Mutating a nanobody against the PilZ domain of YcgR

The target is the PilZ domain of the flagellar brake protein YcgR from Thauera aminoaromatica. The site lies mostly on beta strands and their adjoining loops, which present backbone groups alongside polar and hydrophobic side chains. All structures and outcomes here are computed, not measured.

Target sequence: QRREFYRLQVPLAHELSCLLKAEDLARKPVEVSARVIDIGAGGVAVVVPTGAAEFVIGGTLPACRLALPDGEPIELDLEVRNLNRQTQRNGTEQLRVGLRFAALPRAADTRIQRYIFK

Starting nanobody: QLQLVESGGGLVQAGGSLRLSCTASGRTKLMGWFRQGPGKEREFVASILWTFGVPYYADSVKGRFTISRDNAKNTLYLQMNSLKSEDTAVYYCAKSVRYIVSPLVGPEDAYDVWGKGTRVTVSS

The predicted pose of the binder on its target:
Amino acid sequence: QRREFYRLQVPLAHELSCLLKAEDLARKPVEVSARVIDIGAGGVAVVVPTGAAEFVIGGTLPACRLALPDGEPIELDLEVRNLNRQTQRNGTEQLRVGLRFAALPRAADTRIQRYIFK
Amino acid sequence: QLQLVESGGGLVQAGGSLRLSCTASGRTKLMGWFRQGPGKEREFVASILWTFGVPYYADSVKGRFTISRDNAKNTLYLQMNSLKSEDTAVYYCAKSVRYIVSPLVGPEDAYDVWGKGTRVTVSS
Repeated sequence: QRREFYRLQVPLAHELSCLLKAEDLARKPVEVSARVIDIGAGGVAVVVPTGAAEFVIGGTLPACRLALPDGEPIELDLEVRNLNRQTQRNGTEQLRVGLRFAALPRAADTRIQRYIFK
Repeated sequence: QLQLVESGGGLVQAGGSLRLSCTASGRTKLMGWFRQGPGKEREFVASILWTFGVPYYADSVKGRFTISRDNAKNTLYLQMNSLKSEDTAVYYCAKSVRYIVSPLVGPEDAYDVWGKGTRVTVSS
């Protein structure tokens, strides 16, 4: 039985990152190196500073890159599923962005599954 | 706080080349180079997102300077070609362990740790 809904919480020490190709509030292209806080077979959740980019639920971020510890970053398209605003202890606001993998290649899926179920 | 260790500065003729290097320790999200010329404010030169190898350049150095890194040696490089007298400056290595958003890599407050600098003099 597959664990398709399992979400691995990513410790800070693992330093998993996702490079998002998004737009800022002025609709200019930006690249955001976002920390991955959890990962599952269907997607990732990341955190970014509030205002770093404009995210729209249902929007697609093409050609993002997910860095796993074992190999080159994976190029993949991501769809924005949810947005949650958070305030950090130092008063800095950040945004938790839930992202779904869109059209994930089989090789990328295999690498992700192996990382999750190590 | 540990300091970054720069090397490679020196005296060079206009049109010549130099390679700067900077060895870091610990966790790195972003590394870059800044410079301060005579009578000028310190300015952004180039930076690289460490994990992804994505470089960013000030307009004044695009096409002449190349930033790179060696993950195994935890070392940042700046290859400076076609040097001009206006490139004369003290060059500073800087790094950030914080979360980073492009294009916010140019402001100095994006960087947490700074080196002491290495002097580059470009003679006519």

Numbering is sequential along each chain and follows no antibody scheme. In the binder's first binding loop, CDR1, Arg27 forms a salt bridge with target Glu15. Around CDR2, Phe52 rests on a patch including target Leu19, Ala67 and Pro73, and Tyr56 hydrogen-bonds to target Glu31. CDR3 runs along the target strand from Val30 to Ala34, pairing backbone to backbone. Each variant is made from the best design so far, the incumbent.

With threonine in place of Val101 in CDR3, the target is predicted to find the binder a far tighter partner. The side chain keeps target Val32 and Ala52 but leaves Pro49, while binder Tyr99 gains a hydrogen bond to target Ser17. Threonine preserves valine's branched shape and adds a hydroxyl, though these contacts hardly explain so large a gain. This variant becomes the incumbent.

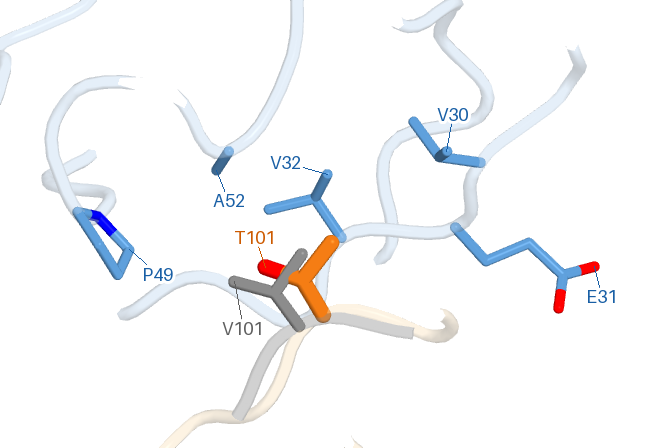
Threonine (orange) in place of Val101 (gray), with target residues including Val32, Pro49 and Ala52 (blue). The close-ups each come from a single predicted structure, whose polar contacts are dashed; the text counts only contacts that most of the models share.

With threonine in place of Ser96 and valine in place of Ile100, both in CDR3, predicted affinity falls steeply. Ser96 had no stable contact, and Ile100 only grazed target Glu31 and Ser33. The variant cannot be placed reliably on the target, so the cause is unclear.

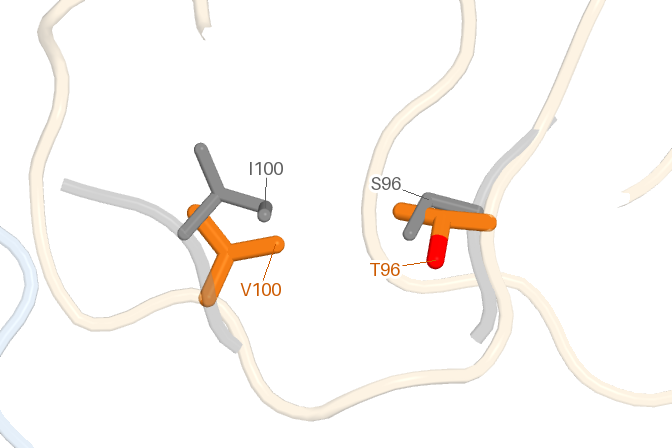
Threonine in place of Ser96 and valine in place of Ile100, with the old binder overlaid on the new pose.

Next to the incumbent, the variant with asparagine in place of Ser102 is predicted to bind far worse. Serine hydrogen-bonded to the backbone of target Glu31, whereas asparagine holds no lasting contact. Binder Arg27 also loses its salt bridge, suggesting that the larger side chain disturbs more than the strand pairing.

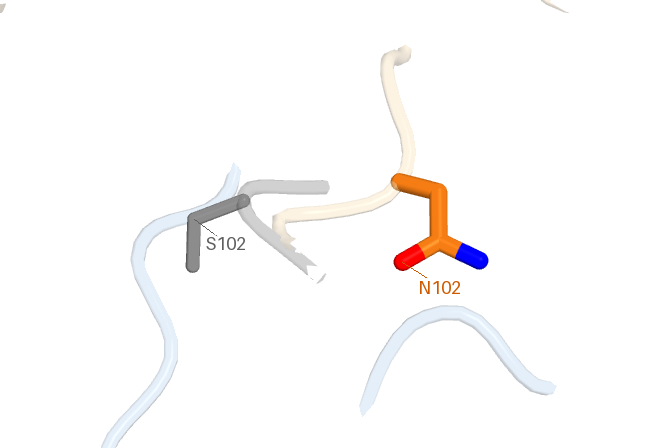
Asparagine in place of Ser102, with the old binder overlaid on the new pose.

Once it has leucine in place of Val54 and valine in place of Thr101, the binder is expected to hold much more loosely. Leucine, in CDR2, settles against target Leu19, and valine keeps target Val32 and Ala52. However, binder Ser102 loses a hydrogen bond to target Glu31, and binder Pro103 leaves target Val30. Either mutation could be responsible.

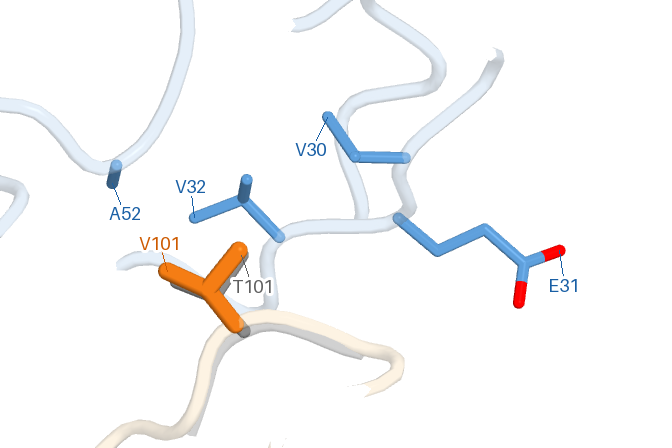
Valine in place of Thr101, beside target Val30, Glu31, Val32 and Ala52.

Relative to the incumbent, tyrosine in place of Phe52 weakens the predicted association. The new residue hydrogen-bonds to target Ser17, Ser33 and the Cys18 backbone but loses target Ala67, and binder Tyr99 gives up its bond to Ser17. The added bonds may not repay the cost of taking a hydroxyl out of water.

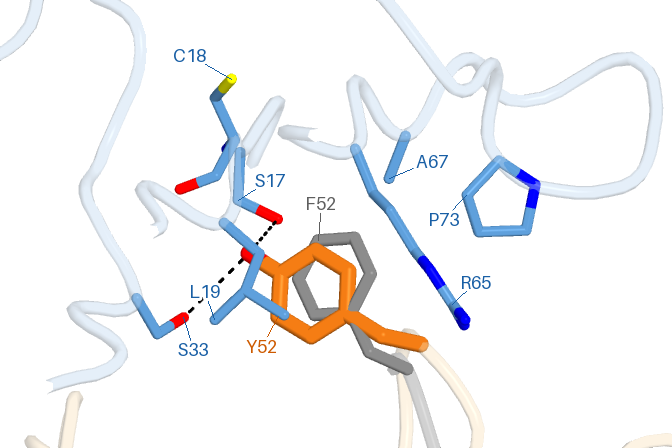
Tyrosine in place of Phe52, among target Ser17, Cys18, Leu19, Ser33, Arg65, Ala67 and Pro73.

The binder carrying valine in place of Ile100 and arginine in place of Pro107 outperforms the incumbent in predicted binding. Valine, like isoleucine, only brushes target Glu31 and Ser33, and position 107, later in CDR3, has no stable contact before or after. The contacts do not explain the gain, and both mutations are carried forward.

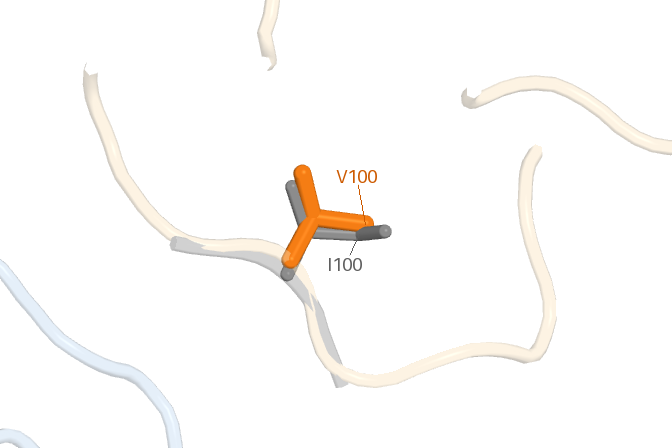
Valine in place of Ile100, with no target residue near enough to draw.

With isoleucine in place of Leu49 and serine in place of Tyr99, the target is expected to find the binder a looser partner. Position 49 in CDR2 stays marginal. Tyrosine hydrogen-bonded to target Glu15 and Ser17 and covered Ser33 through Arg35, while serine rests only on target Pro49. Losing the broad ring is the likelier cause.

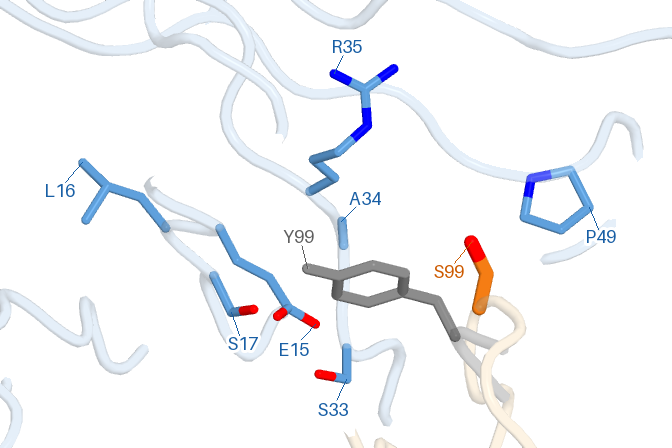
Serine in place of Tyr99, near target Glu15, Ser17, Ser33, Arg35 and Pro49.

With tyrosine in place of Thr101, computed affinity drops sharply. The ring keeps target Val32 and Ala52, reaches Val30 and bonds to the Ala52 backbone, but binder Tyr99 loses its bond to target Ser17. The extra bulk may shift the loop, so new contacts alone are a poor guide.

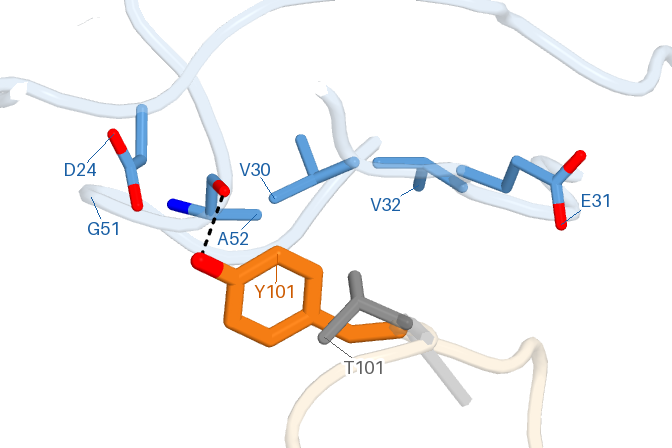
Tyrosine in place of Thr101, near target Val30, Val32 and Ala52.

Next to the incumbent, the variant with isoleucine in place of Thr51 and serine in place of Thr101 is predicted to bind about equally well. Position 51 in CDR2 still skims target Ser17, Ala67 and Pro73, and serine keeps target Val32 while losing Ala52. A smaller residue seems tolerable at 101 in this pairing, but the incumbent stays.

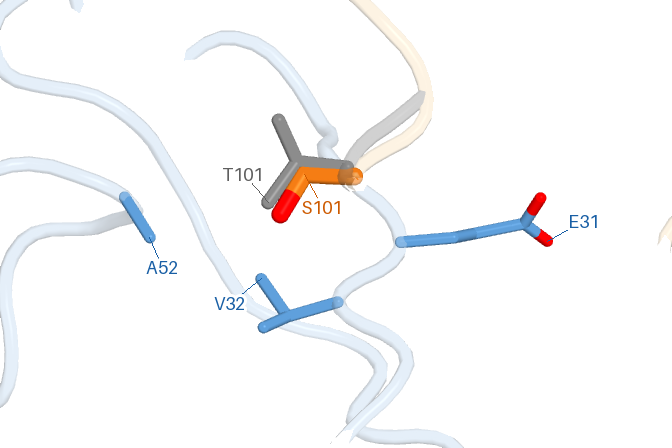
Serine in place of Thr101, beside target Glu31, Val32 and Ala52.

Once it has asparagine in place of Thr28 and valine in place of Thr101, the binder is expected to hold much as before. Position 28 in CDR1 makes no lasting contact, and valine keeps target Val32 and Ala52. Threonine's earlier advantage may therefore depend on the surrounding sequence. Neither mutation is kept.

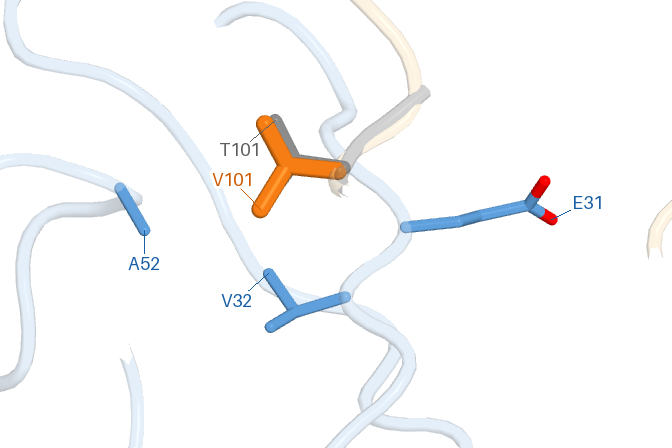
Valine in place of Thr101, beside target Glu31, Val32 and Ala52.

Relative to the incumbent, glutamate in place of Arg98 with phenylalanine in place of Val100 greatly weakens the modelled association. Phenylalanine lies along target Glu31 to Ser33, which valine scarcely reached, and neither residue at 98 engages the target. Binder Arg27 and Lys29 both lose salt bridges to target Glu15. Charge reversal near this acidic residue or added bulk could be to blame.

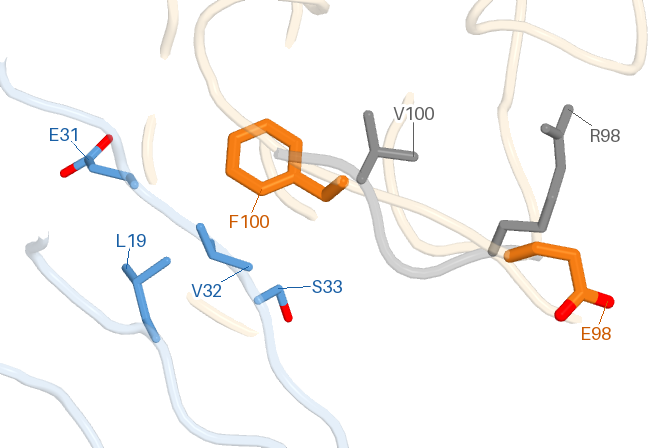
Glutamate in place of Arg98 and phenylalanine in place of Val100, with target Leu19 and Glu31 to Ser33.

The binder carrying arginine in place of Lys29 and alanine in place of Val54 roughly matches the incumbent in predicted binding. Arginine preserves the salt bridge to target Glu15, and alanine, like valine, only grazes target Leu19 and Glu31. Either positive side chain appears to serve at 29, and the incumbent is unchanged.

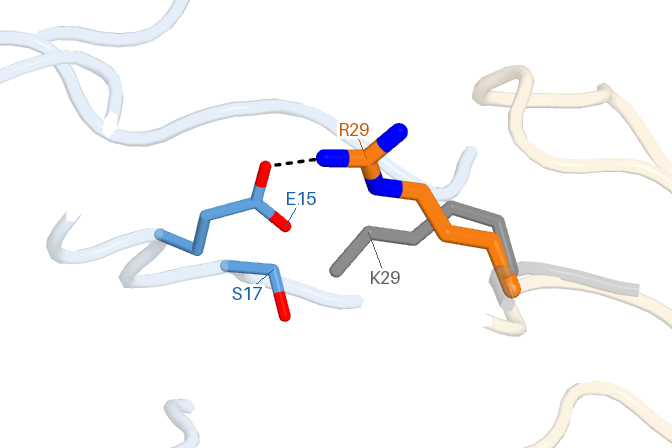
Arginine in place of Lys29, near target Glu15 and Ser17.

With histidine in place of Val54 and asparagine in place of Ser102, the target is predicted to find the binder a much looser partner. Histidine adds a hydrogen bond to target Glu31, and this time asparagine keeps the backbone pairing, yet binder Pro103 leaves target Val30. Asparagine's earlier result makes it a suspect, without clearing histidine.

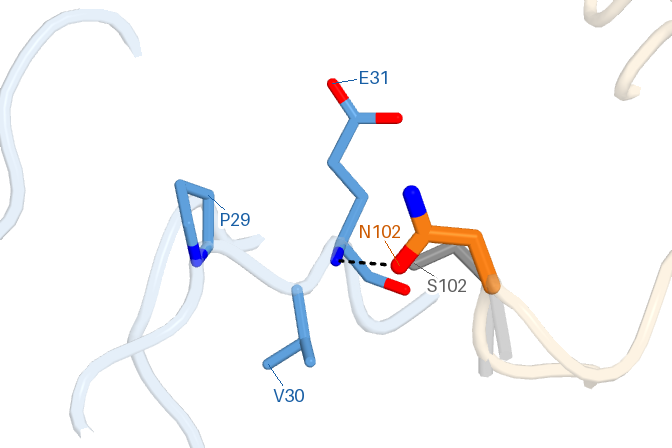
Asparagine in place of Ser102, beside target Pro29, Val30 and Glu31.

With isoleucine in place of Val100 and serine in place of Pro103, predicted affinity slips. Isoleucine makes a backbone bond to target Ser33, but serine hardly reaches target Val30, where proline sat. The rigid, nonpolar proline ring may suit that surface better, though the two mutations cannot be separated.

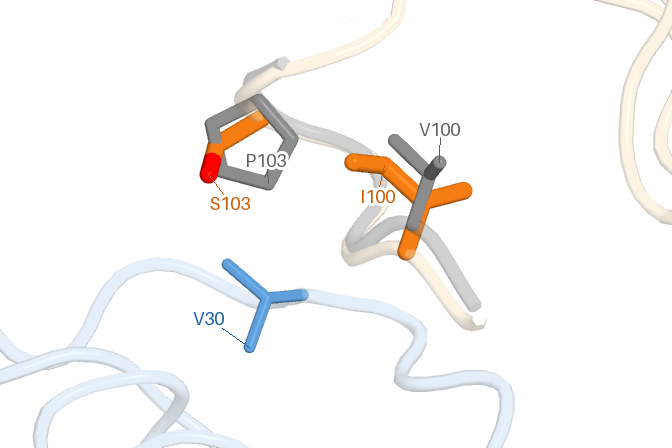
Isoleucine in place of Val100 and serine in place of Pro103, with target Val30.

Next to the incumbent, the variant with tyrosine in place of Lys29 and serine in place of Pro103 is predicted to bind far worse. Contact with target Val30 fades again, and the salt bridge from position 29 to target Glu15 becomes a hydrogen bond. Weakening two separate anchors plausibly accounts for the large loss.

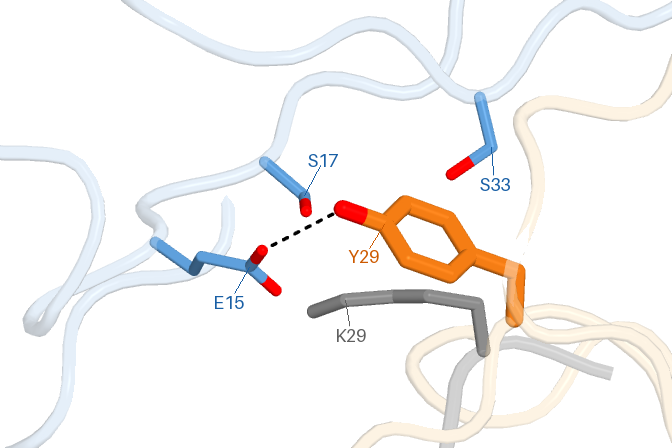
Tyrosine in place of Lys29, near target Glu15, Ser17 and Ser33.

Once it has histidine in place of Tyr56, the binder is expected to hold far more loosely. Both residues hydrogen-bond to target Glu31, so the contacts leave the loss unexplained. Tyrosine's longer reach may give that bond better geometry.

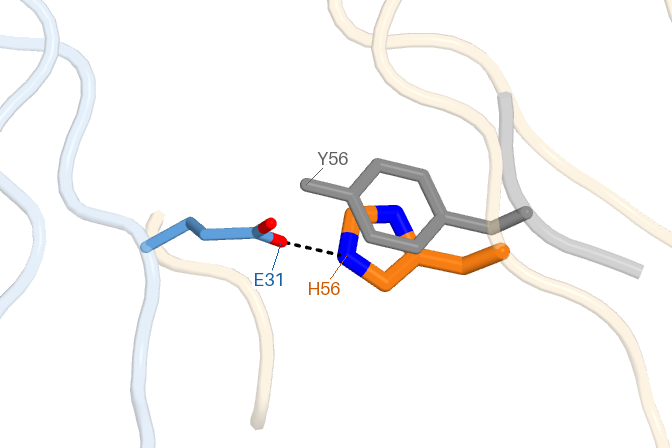
Histidine in place of Tyr56, beside target Glu31.

Relative to the incumbent, tryptophan in place of Tyr99 weakens the computed association. It covers much the same surface, including target Ser33 through Arg35, but loses the hydrogen bonds to target Glu15 and Ser17. This suggests that tyrosine's hydroxyl matters as well as its ring.

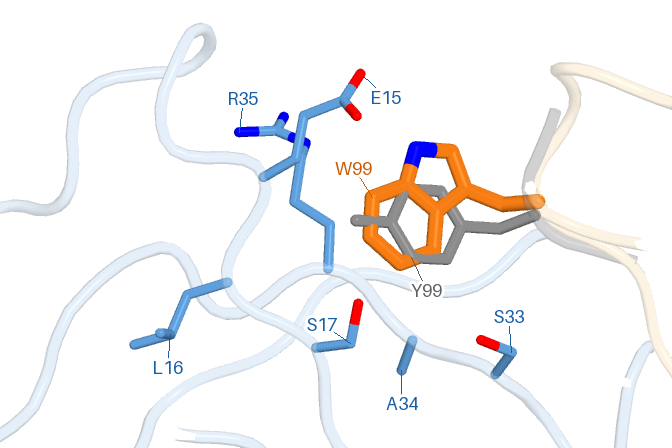
Tryptophan in place of Tyr99, among target Glu15, Ser17 and Ser33 to Arg35.

The binder carrying threonine in place of Ser96 and serine in place of Asp109 slightly outperforms the incumbent in predicted binding. Neither CDR3 position contacts the target steadily before or after, but binder Val100 gains a backbone bond to target Ser33, perhaps through a change in loop shape. Both are kept. Thr96 and Val100, which fared badly together earlier, now coexist in a different background.

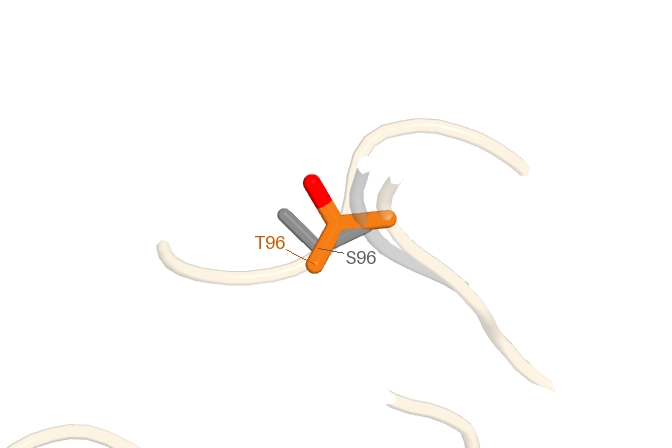
Threonine in place of Ser96, with no target residue near enough to draw.

With histidine in place of Lys29, the target is expected to find the binder a looser partner. The salt bridge to target Glu15 becomes a hydrogen bond, and binder Tyr99 loses its bond to target Ser17. Histidine is mostly uncharged at neutral pH, which again points to a preference for positive charge here.

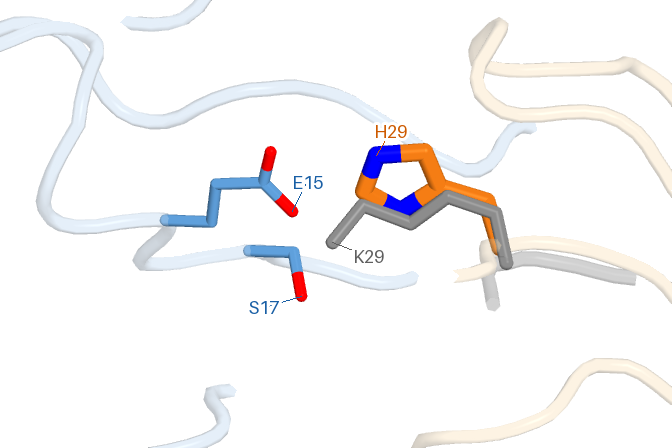
Histidine in place of Lys29, near target Glu15 and Ser17.

The best design overall carries Thr96, Val100, Thr101, Arg107 and Ser109, all in CDR3. It is predicted to bind far better than the starting nanobody, and its interface is modelled with confidence.

Final sequence: QLQLVESGGGLVQAGGSLRLSCTASGRTKLMGWFRQGPGKEREFVASILWTFGVPYYADSVKGRFTISRDNAKNTLYLQMNSLKSEDTAVYYCAKTVRYVTSPLVGRESAYDVWGKGTRVTVSS

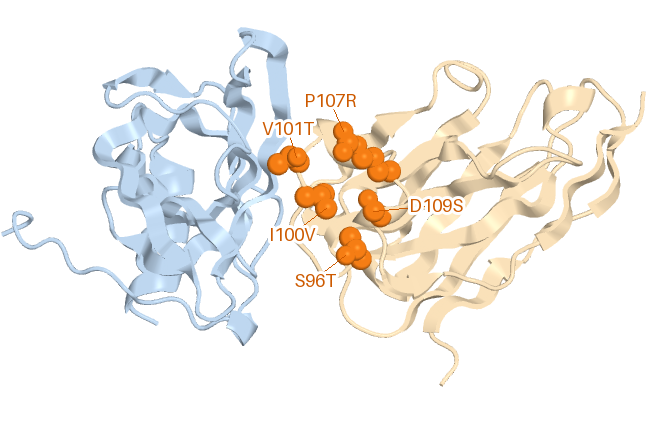
The final complex, with the target pale blue, the binder pale orange and the mutated side chains as orange spheres.

For this target, the predictions favor a CDR3 whose backbone pairs with target Ser33 and Glu31 through binder positions 100 and 102. Compact side chains suit this stretch: valine at 100, threonine or something similarly small at 101, serine at 102, and proline at 103 against target Val30. Around it, they favor binder Tyr99 bonding to target Ser17, Phe52 on the patch around target Leu19, Tyr56 reaching target Glu31, and positive charges at binder positions 27 and 29 facing target Glu15.

They disfavor a large ring at binder position 101, asparagine at 102, an uncharged residue at 29, and the aromatic swaps tried at 52, 56 and 99. Mutations away from the interface may help, but their predicted gains come only in pairs here, so each is best judged in the sequence that will carry it.